An antibody Fv against an ABM domain-containing protein

An arginine projects from a helix in the middle of this site, with hydrophobic side chains nearby and a patch of beta sheet alongside. It belongs to the target, an ABM domain-containing protein from Pseudomonadota. All structures and binding effects here are computed, and none is measured.

Target sequence: MTAMNVVHMRVKPGKEDDYVRLHQEMDIRSMPGGRNFWLIRSGERSFVVVGEWDSLEAMANARPAMVANLDKLRPLLEDLGGGRGLTEPWSGEVSLHVKP

Starting Fv: VH: QVQLQESGPGLVKPSETLSLTCTVSGGSISSKNVLWGWIRQPPGKGLEWIGSIKNKEKTDYNPSLKSRVTISVDTSKNQFSLKMNSMTAADTAVYYCARNEEKKKKKKKKKDNDYFKYWGQGTLVTVSS VL: QSALTQPPSVSGAPGQRVAISCTGSSAKTFGFSLVHWYQQLPRTAPKLLIYGFKKRPSGVPDRFSGSQSGTSASLVITGLQPEDEADYFCQSLIGFDNHMVFGTGTKVTVL

Here is the predicted structure of the unmutated complex.
């Protein structure tokens, strides 16, 4: 069952280009069971990472690598406030996929 | 084959420091990539993770307890220990030490070992005057 | 205040099927780590029952099975036996932190 994760981050002022560059340098394709990855710019300093995975297990097994990549980004990130810290993630199995 | 045994006082006065020791047999406290943990259970209630130590010095603590908890290793005695400051009646519980499952298959990489396979029998610590 | 909620109790007759849910309070509890399950018989230490959401340690009968989806996980016991009367706890990590959390616990009663 295809799984996906969605992670919202806000970047410190002036660090937006560095943030995008670090994502371009990441070897996302080396994660077993990873399919597609997108970086969405949803505002001047607002970004959403979307990952598509073969399964929930594949995504969970990639956690150590995802944390290592996040560690590289932390210096560029602003706290989201309200106890959320530096990232606001969502994840799960795809319940419905409508193909054109 | 790996065995864990908790030891320490069964009674602690309020505001004092709890000191517990877990003695390891059938294995080494110095084993690499093995996680050693402390978990407690108030009578009739659920399990609460206190903290863990890996590679003799990398510690992680429950955020709600972090300000008063220290976990350390004594390699000469093959032990790891828990200190918890400022004890109150709410800290009365059975205290367990535990260890995760070590990987001996060399094909396994990127495996999560954030679960506890081996447990001590537990020791009741009562906080009372 | 556990981030993993379980029903306080479930019950079944011998031979029946029971299921125990483990629900995260946010998406940070699942999808980034796997759920594990422990059985605790009266007056004993917890025993690892399921790890990696579906794997059984040696000696655990195949009537115990686990699953994980979204912000929820489930432990299923089929062919319920009198010795299955115990407390059951789920356990996982929160988000990208090494903060371990146990579920609120479920008492299984065999009727």
């Amino acid at each position: 069952m295809t799984a996906m994760n969605v992670v919202h981050m806000r970047v410190k002022p002036g660090k937006e280009d560095d943030y995008v560059r670090l994502h371009q340098e990441m070897d996302i394709r080396s994660m077993p069971g990873g399919r597609n990855f997108w970086l969405i710019r949803s505002g001047e300093r607002s970004f959403v990472v979307v990952g598509e995975w073969d399964s929930l297990e594949a995504m969970a097994n990639a956690r150590p690598a995802m944390v290592a990549n996040l560690d590289k980004l932390r210096p560029l990130l602003e706290d989201l406030g309200g106890g959320r810290g530096l990232t606001e993630p969502w994840s799960g199995e795809v319940s419905l996929h409508v193909k054109p | 084959q790996v065995q864990l045994q908790e030891s320490g006082p069964g009674l602690v006065k309020p505001s004092e420091t709890l000191s517990l020791t877990c003695t390891v047999s059938g294995g080494s406290i110095s084993s690499k990539n093995v996680l050693w943990g402390w978990i407690r259970q108030p009578p009739g209630k659920g399990l609460e993770w206190i903290g863990s130590i890996k590679n003799k010095e990398k510690t992680d603590y429950n955020p709600s307890l972090k300000s008063r908890v220290t976990i350390s290793v004594d390699t000469s005695k093959n032990q790891f220990s828990l200190k918890m400051n400022s004890m109150t009646a709410a800290d009365t519980a059975v205290y367990y030490c535990a260890r995760n499952e070590e990987k001996k298959k060399k094909k396994k990489k990127k495996k999560d070992n954030d679960y506890f396979k081996y447990w001590g029998q537990g020791t009741l610590v009562t906080v009372s005057s | 205040q556990s981030a993993l909620t379980q029903p306080p109790s479930v019950s079944g007759a011998p031979g029946q099927r029971v299921a125990i849910s483990c629900t995260g309070s946010s998406a940070k509890t699942f999808g980034f780590s796997l759920v594990h399950w422990y059985q605790q018989l009266p007056r004993t230490a917890p025993k690892l029952l399921i790890y990696g959401f579906k794997k059984r340690p040696s000696g655990v009968p195949d009537r115990f099975s686990g699953s994980q989806s979204g912000t929820s996980a489930s432990l299923v016991i089929t062919g319920l036996q009198p010795e299955d009367e115990a407390d059951y706890f789920c356990q996982s990590l929160i988000g990208f932190d090494n903060h371990m959390v146990f579920g609120t616990g479920t008492k299984v009663t065999v009727l």

Numbering is sequential along each chain. Binder residues are marked VH or VL, and unmarked residues are the target's.

That arginine is Arg63. At the start it hydrogen bonds to the backbone of VL CDR-L1 and CDR-L3, while CDR-L2 meets Glu57. Each mutant is built on the current lead, initially the starting Fv, and compared with it.

The first mutant is VL K28S+G95I. VL Lys28 hydrogen bonds to the Arg84 backbone and lies against Pro89, and the VL Gly95 backbone bonds to Arg63. The mutant is predicted to bind less strongly than the current lead. No reliable pose emerges. Serine may be too short to reach Arg84, or isoleucine may distort the turn beside Arg63.

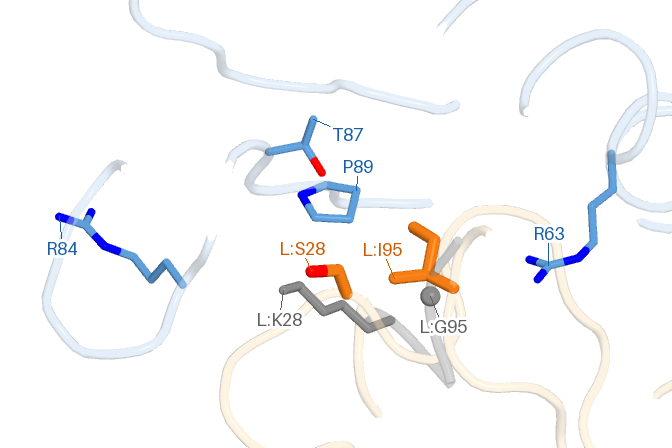
VL K28S+G95I near Arg63, Arg84 and Pro89, with old side chains gray, new ones orange and target residues blue. The close-ups each come from a single predicted structure, whose polar contacts are dashed; the text counts only contacts that most of the models share.

VL L34A+L93A shortens two leucines that rest on Ala60 and Arg63, respectively. Predicted affinity is compromised. The model cannot place the Fv with confidence, plausibly because alanine leaves too little hydrophobic surface against the helix.

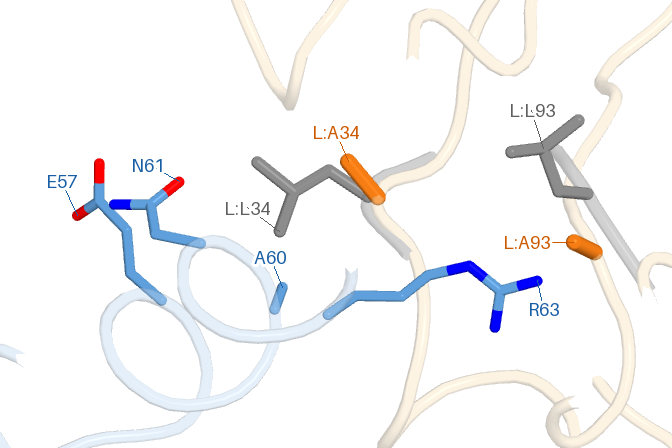
VL L34A+L93A beside Glu57, Ala60 and Arg63.

VL L34W+D97Q enlarges the leucine on Ala60 and removes the charge of VL Asp97, whose backbone bonds to Arg63. The prediction flags a possible affinity loss. The pose is uncertain, so crowding of the helix by tryptophan is only a guess.

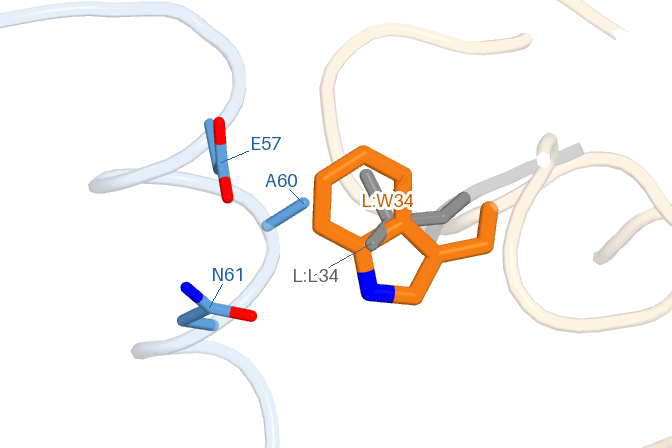
VL L34W beside Glu57, Ala60 and Asn61.

VL K28L+F53Y replaces the lysine at Arg84 and Pro89 and the phenylalanine lying against Glu57. This mutant seems, by computation, to bind about as strongly as the current lead, which stays. VL Leu28 only grazes Pro89, and VL Tyr53 finds no lasting partner. The original contacts appear dispensable in this design.

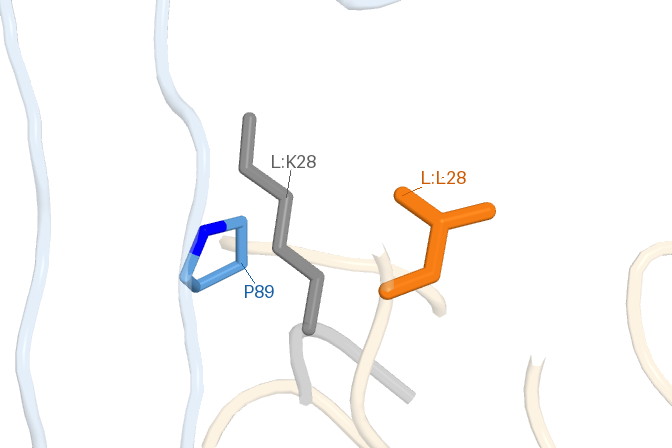
VL K28L near Pro89, with the old binder laid onto the new pose.

VL G31P+F53I+D97T changes a glycine that skims Leu56, Met59, Ala60 and Ser91, the phenylalanine on Glu57 and the aspartate at Arg63. Modelled affinity falls. With no dependable pose, the cause is open, though proline could force CDR-L1 out of shape.

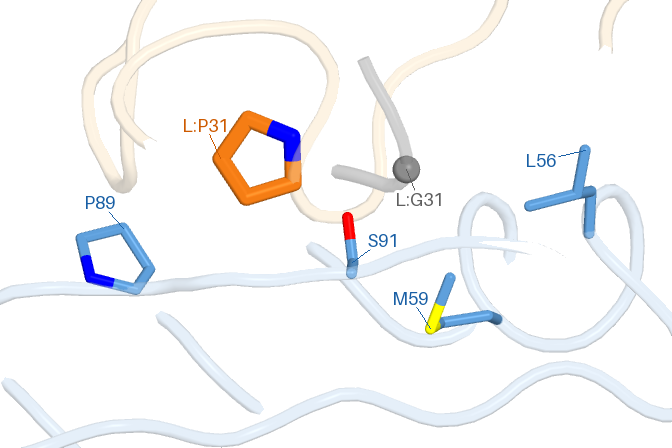
VL G31P near Leu56, Met59, Pro89 and Ser91.

Next is VL F32Q+L34N+F96V. VL Phe32 contacts Asn5, Met66, Pro89 and Ser91, VL Leu34 covers Ala60, and VL Phe96 lies on Val67 and Leu70. Both phenylalanines also bond to Arg63 through their backbones. The computed result points to a possible affinity loss. No convincing complex forms, perhaps because two polar amides and a short valine cover this largely nonpolar surface poorly.

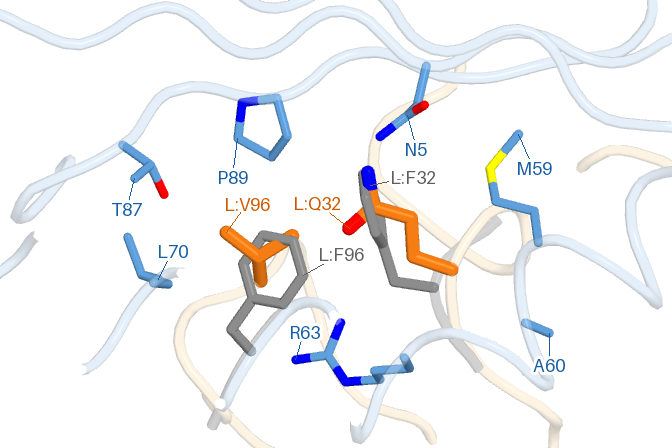
VL F32Q+F96V among Asn5, Met59, Arg63, Leu70 and Pro89.

VH K110Y + VL F32A replaces a CDR-H3 lysine that brushes Asn61 and Ala65, and removes the ring contacting Asn5, Met66, Pro89 and Ser91. The mutant is predicted to bind more strongly and becomes the current lead. VL Ala32 nestles against Met59 and Met66, while VH Tyr110 has no stable contact. VL Asp97 trades its backbone bond to Arg63 for a salt bridge with Arg74. A smaller side chain may let CDR-L1 settle between helix and sheet, although the two substitutions cannot be separated.

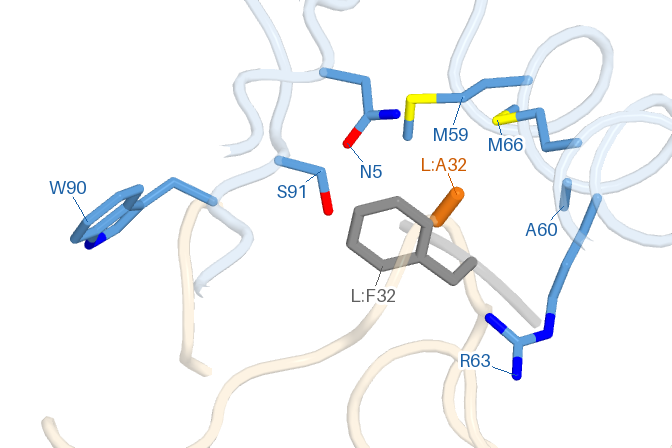
VL F32A among Asn5, Met59, Arg63, Met66 and Ser91.

VL T29R+F30Q+L34I alters a threonine with no regular partner, a phenylalanine whose backbone bonds to Ser91, and the leucine now on Leu56 and Ala60. Expected affinity is compromised. The Fv has no well-defined pose, so contacts offer no explanation.

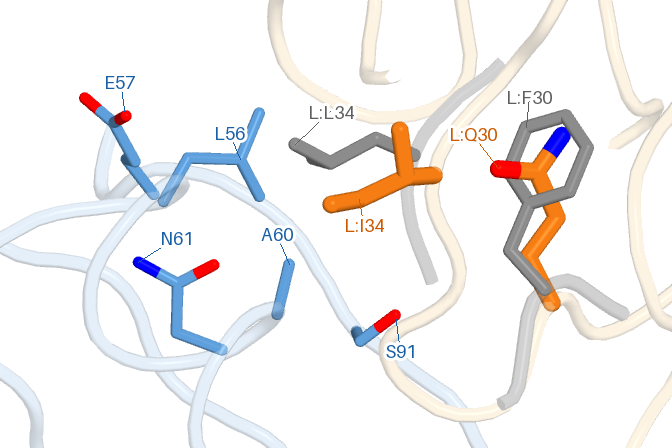
VL F30Q+L34I near Leu56, Ala60 and Ser91.

VH D112N+K117E changes an aspartate lying on Pro64 and a lysine with no persistent target contact. The prediction flags a possible affinity gain, and both substitutions are carried forward. VH Asn112 keeps Pro64 and hydrogen bonds to the Ala60 backbone, while VH Glu117 makes no steady contact. VH Tyr110 reaches Ala60 and VL Lys28 regains its bond to Arg84, but VL Lys54 loses its salt bridge with Glu57. Unlike a carboxylate, an amide can donate a hydrogen bond to a backbone carbonyl, which may explain the gain.

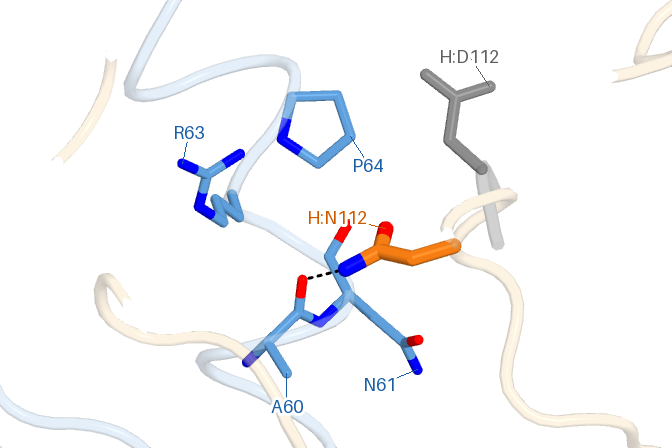
VH D112N beside Ala60, Asn61 and Pro64.

VL L34V+G95M shortens the leucine now spanning Leu56, Glu57 and Ala60 and adds a side chain to the glycine bonded to Arg63. This mutant is modelled to bind far less strongly than the current lead. VL Val34 retains only Ala60, VL Met95 has no lasting contact, and VL Gly31 also loses its backbone bond to Arg63. Thinner helix packing and a loosened hold on the arginine probably both matter.

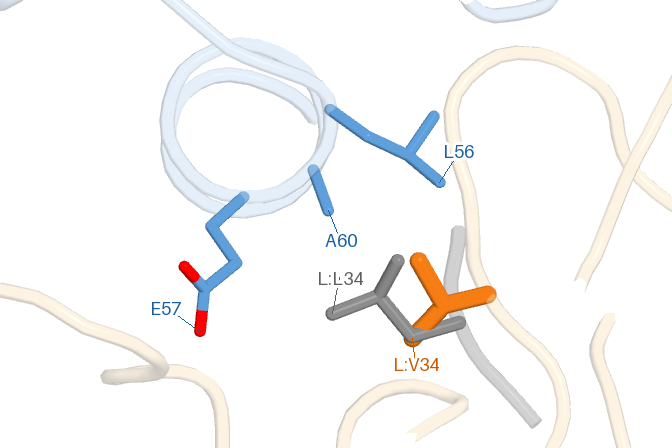
VL L34V beside Leu56, Glu57 and Ala60.

The next mutant is VH K111H + VL A32M+G95T. VH Lys111 lies on Asn61 and bonds to it through its backbone, VL Ala32 lightly touches the cleft around Met59 and Met66, and VL Gly95 bonds to Arg63. Predicted affinity drops. VH His111 merely brushes Pro64, VL Met32 contacts Asn5, Met59 and Met66, and VL Thr95 meets Pro89 instead of Arg63. Neighbors shift too, with VL Phe96 leaving Val67. The added packing apparently does not repay the lost backbone bonds.

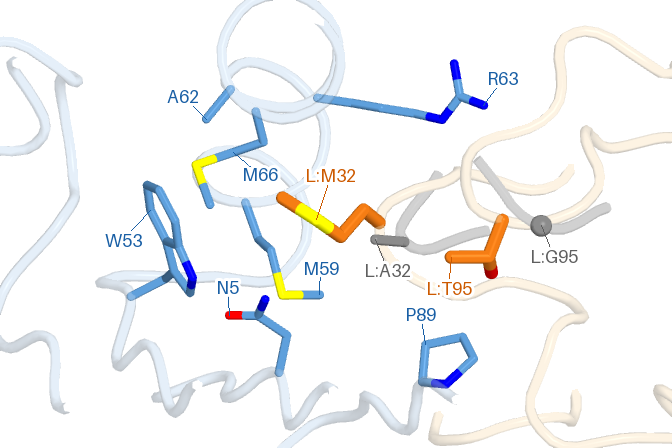
VL A32M+G95T among Asn5, Met59, Arg63, Met66 and Pro89.

VL G31A adds a methyl group to a glycine whose backbone bonds to Arg63. The computation signals a possible affinity gain, and the mutant becomes the current lead. VL Ala31 keeps that bond and rests on Pro89, while VL Ala32 gains packing on Met66 and a backbone bond to Ser91. This lone substitution can take the credit. The methyl likely fills a small gap and steadies the loop.

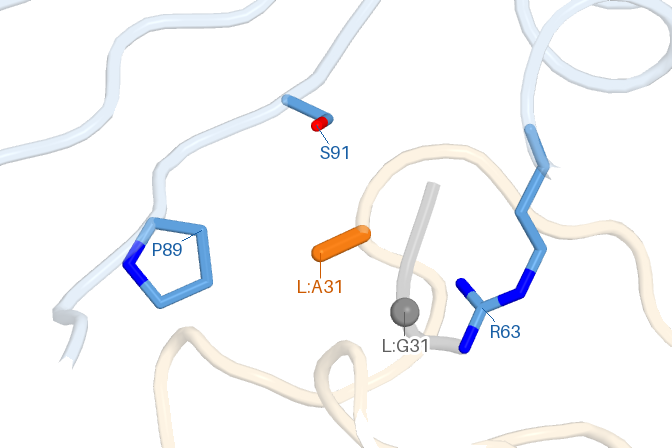
VL G31A beside Arg63, Pro89 and Ser91.

VL K28L+F30Y replaces the lysine at Arg84 and Pro89 and a phenylalanine now only grazing Ser91. The mutant seems, in the model, to bind less strongly than the current lead. VL Leu28 keeps Pro89 but loses the Arg84 bond, and VL Tyr30 bonds to Ser91 through its backbone. Since VL K28L was tolerated in an earlier pairing, either the lysine matters more in this design or the tyrosine carries a cost.

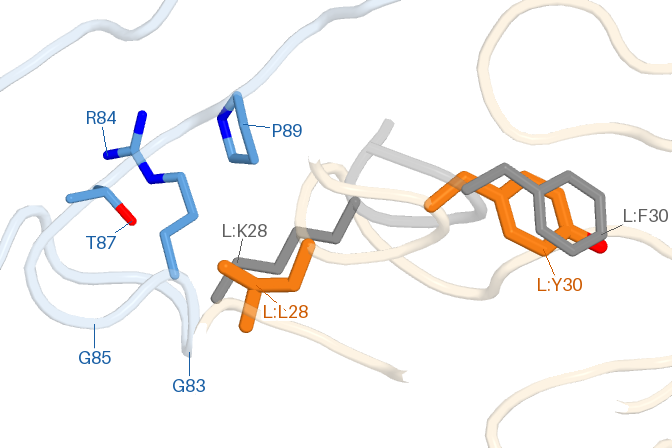
VL K28L+F30Y near Arg84, Thr87 and Pro89.

VH K111F + VL F30L+A32I changes the lysine bonded to Asn61, the phenylalanine near Ser91 and the alanine contacting Met66 and Ser91. Computed affinity is compromised. VH Phe111 just skims Pro64, and VL Leu30 skims Ser91. VL Ile32 keeps the alanine's contacts and adds Asn5, Met59 and Arg63. However, VL Ala31 loses its bond to Arg63, and CDR-L3 lets go of Arg74 as VL Asp97 returns to Arg63. Bulk in the cleft may be displacing the surrounding loops.

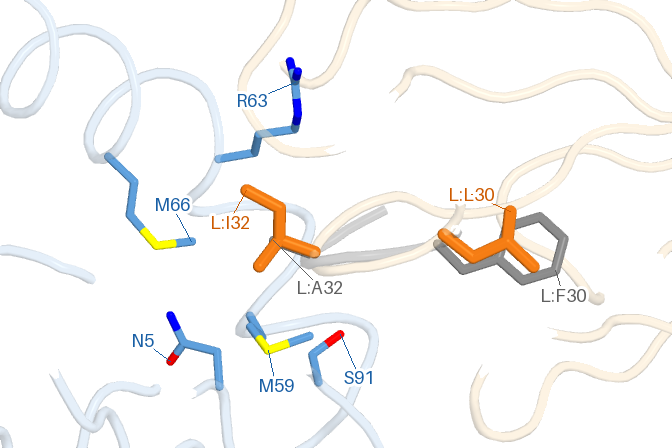
VL F30L+A32I among Met59, Arg63, Met66 and Ser91.

VH Y110K+N112D + VL A32F restores three starting residues. In the current lead, VH Tyr110 lies on Ala60, VH Asn112 bonds to the Ala60 backbone and contacts Asn61 and Pro64, and VL Ala32 meets Met66 and Ser91. The prediction flags a possible large affinity loss. VH Lys110 has no stable partner, and VH Asp112 only brushes the helix. VL Phe32 packs widely, reaching Trp53, but lacks the Ser91 bond. The bonds from VH Lys111 to Asn61 and VL Phe96 to Arg74 also vanish. Broad packing again seems a poor exchange for well-placed hydrogen bonds.

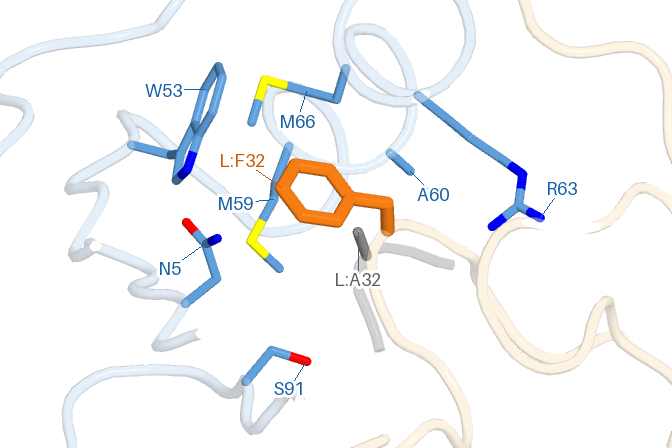
VL A32F among Asn5, Trp53, Met59, Met66 and Ser91.

VH E102D + VL F53I+K55H changes a glutamate with no lasting target contact, the phenylalanine on Glu57 and a lysine salt-bridged to Glu57. The mutant is predicted to bind more strongly and becomes the current lead. VL Ile53 rests on Leu56, VL His55 hydrogen bonds to Glu57, and VH Asp102 still has no steady partner. VH Tyr110 now contacts Glu57 and VL Ala32 gains Met59, while VH Asn112 leaves Asn61. Pairing isoleucine with leucine while keeping a polar partner for the glutamate is a plausible benefit, though no substitution is isolated.

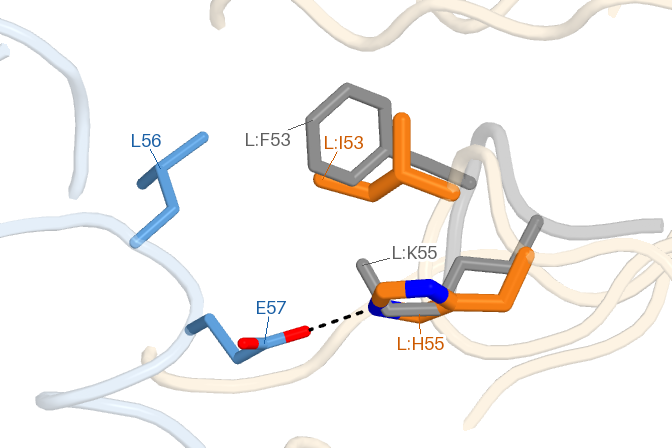
VL F53I+K55H beside Leu56 and Glu57.

VH Y110L+N112K + VL G95F replaces the tyrosine on Glu57, the asparagine at Ala60 and Pro64, and the glycine bonded to Arg63. Predicted affinity is severely compromised. VH Leu110 holds no steady contact, VH Lys112 bonds to Asn61 instead of Ala60, and VL Phe95 lies on Val7 and Pro89. VL Phe96 loses Pro89 and VL Asp97 loses its Arg74 salt bridge, as VL Ile94 and VL Asp97 take up backbone bonds to Arg63. The new ring probably displaces its neighbor while CDR-H3 loosens on the helix.

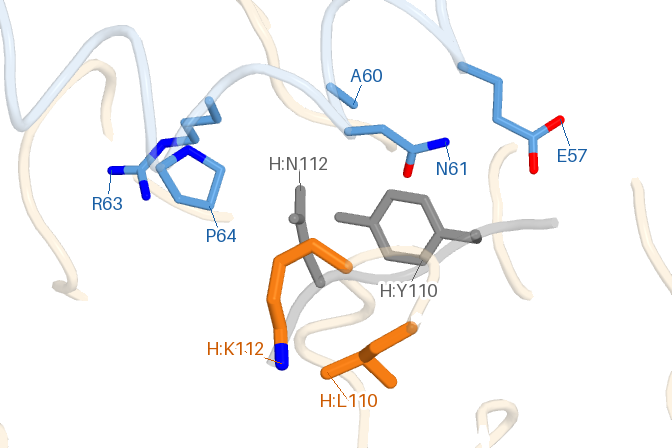
VH Y110L+N112K beside Glu57, Ala60, Asn61 and Pro64.

The best design overall carries VH E102D+K110Y+D112N+K117E and VL G31A+F32A+F53I+K55H. It is predicted to bind far more strongly than the starting Fv, and its interface is modelled with confidence.

Final Fv: VH: QVQLQESGPGLVKPSETLSLTCTVSGGSISSKNVLWGWIRQPPGKGLEWIGSIKNKEKTDYNPSLKSRVTISVDTSKNQFSLKMNSMTAADTAVYYCARNEDKKKKKKKYKNNDYFEYWGQGTLVTVSS VL: QSALTQPPSVSGAPGQRVAISCTGSSAKTFAASLVHWYQQLPRTAPKLLIYGIKHRPSGVPDRFSGSQSGTSASLVITGLQPEDEADYFCQSLIGFDNHMVFGTGTKVTVL

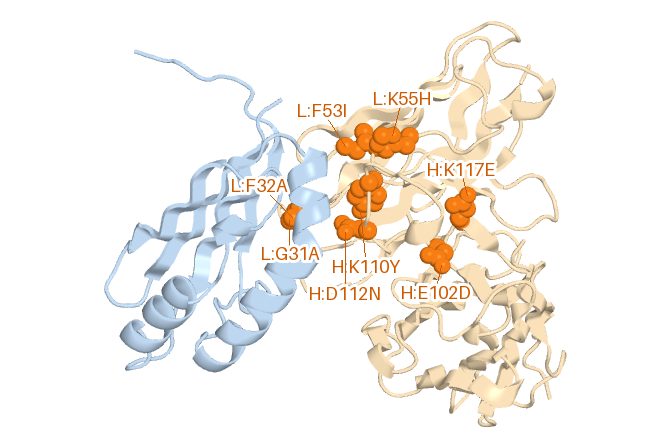
The final complex, with the target pale blue, the binder pale orange and side chains that differ from the start as orange spheres.

The predictions favor a binder that brings its backbone close to Arg63, using small residues at VL 31 and VL 95. Alanine suits VL 31, where it also meets Pro89, and VL 32, beside Met59 and Ser91. Hydrophobic cover comes from VL Leu34 and VL Ile53 around Leu56, VL Leu93 along Arg63, and VL Phe96 over Val7, Val67, Leu70 and Pro89.

Around that core, the favored polar partners are VL Asp97 for Arg74, VL His55 for Glu57, VL Lys28 for the Arg84 backbone and a neutral amide at VH 112 for the Ala60 backbone. VH Tyr110 lies on Glu57, and VH Lys111 holds Asn61.

The predictions argue against replacing VL Gly95 or VL Leu34, putting bulk at VL 32, or placing a charge at VH 112, though each of these was tested only alongside other substitutions. They also disfavor extra packing that comes at the cost of the hydrogen bonds along the helix.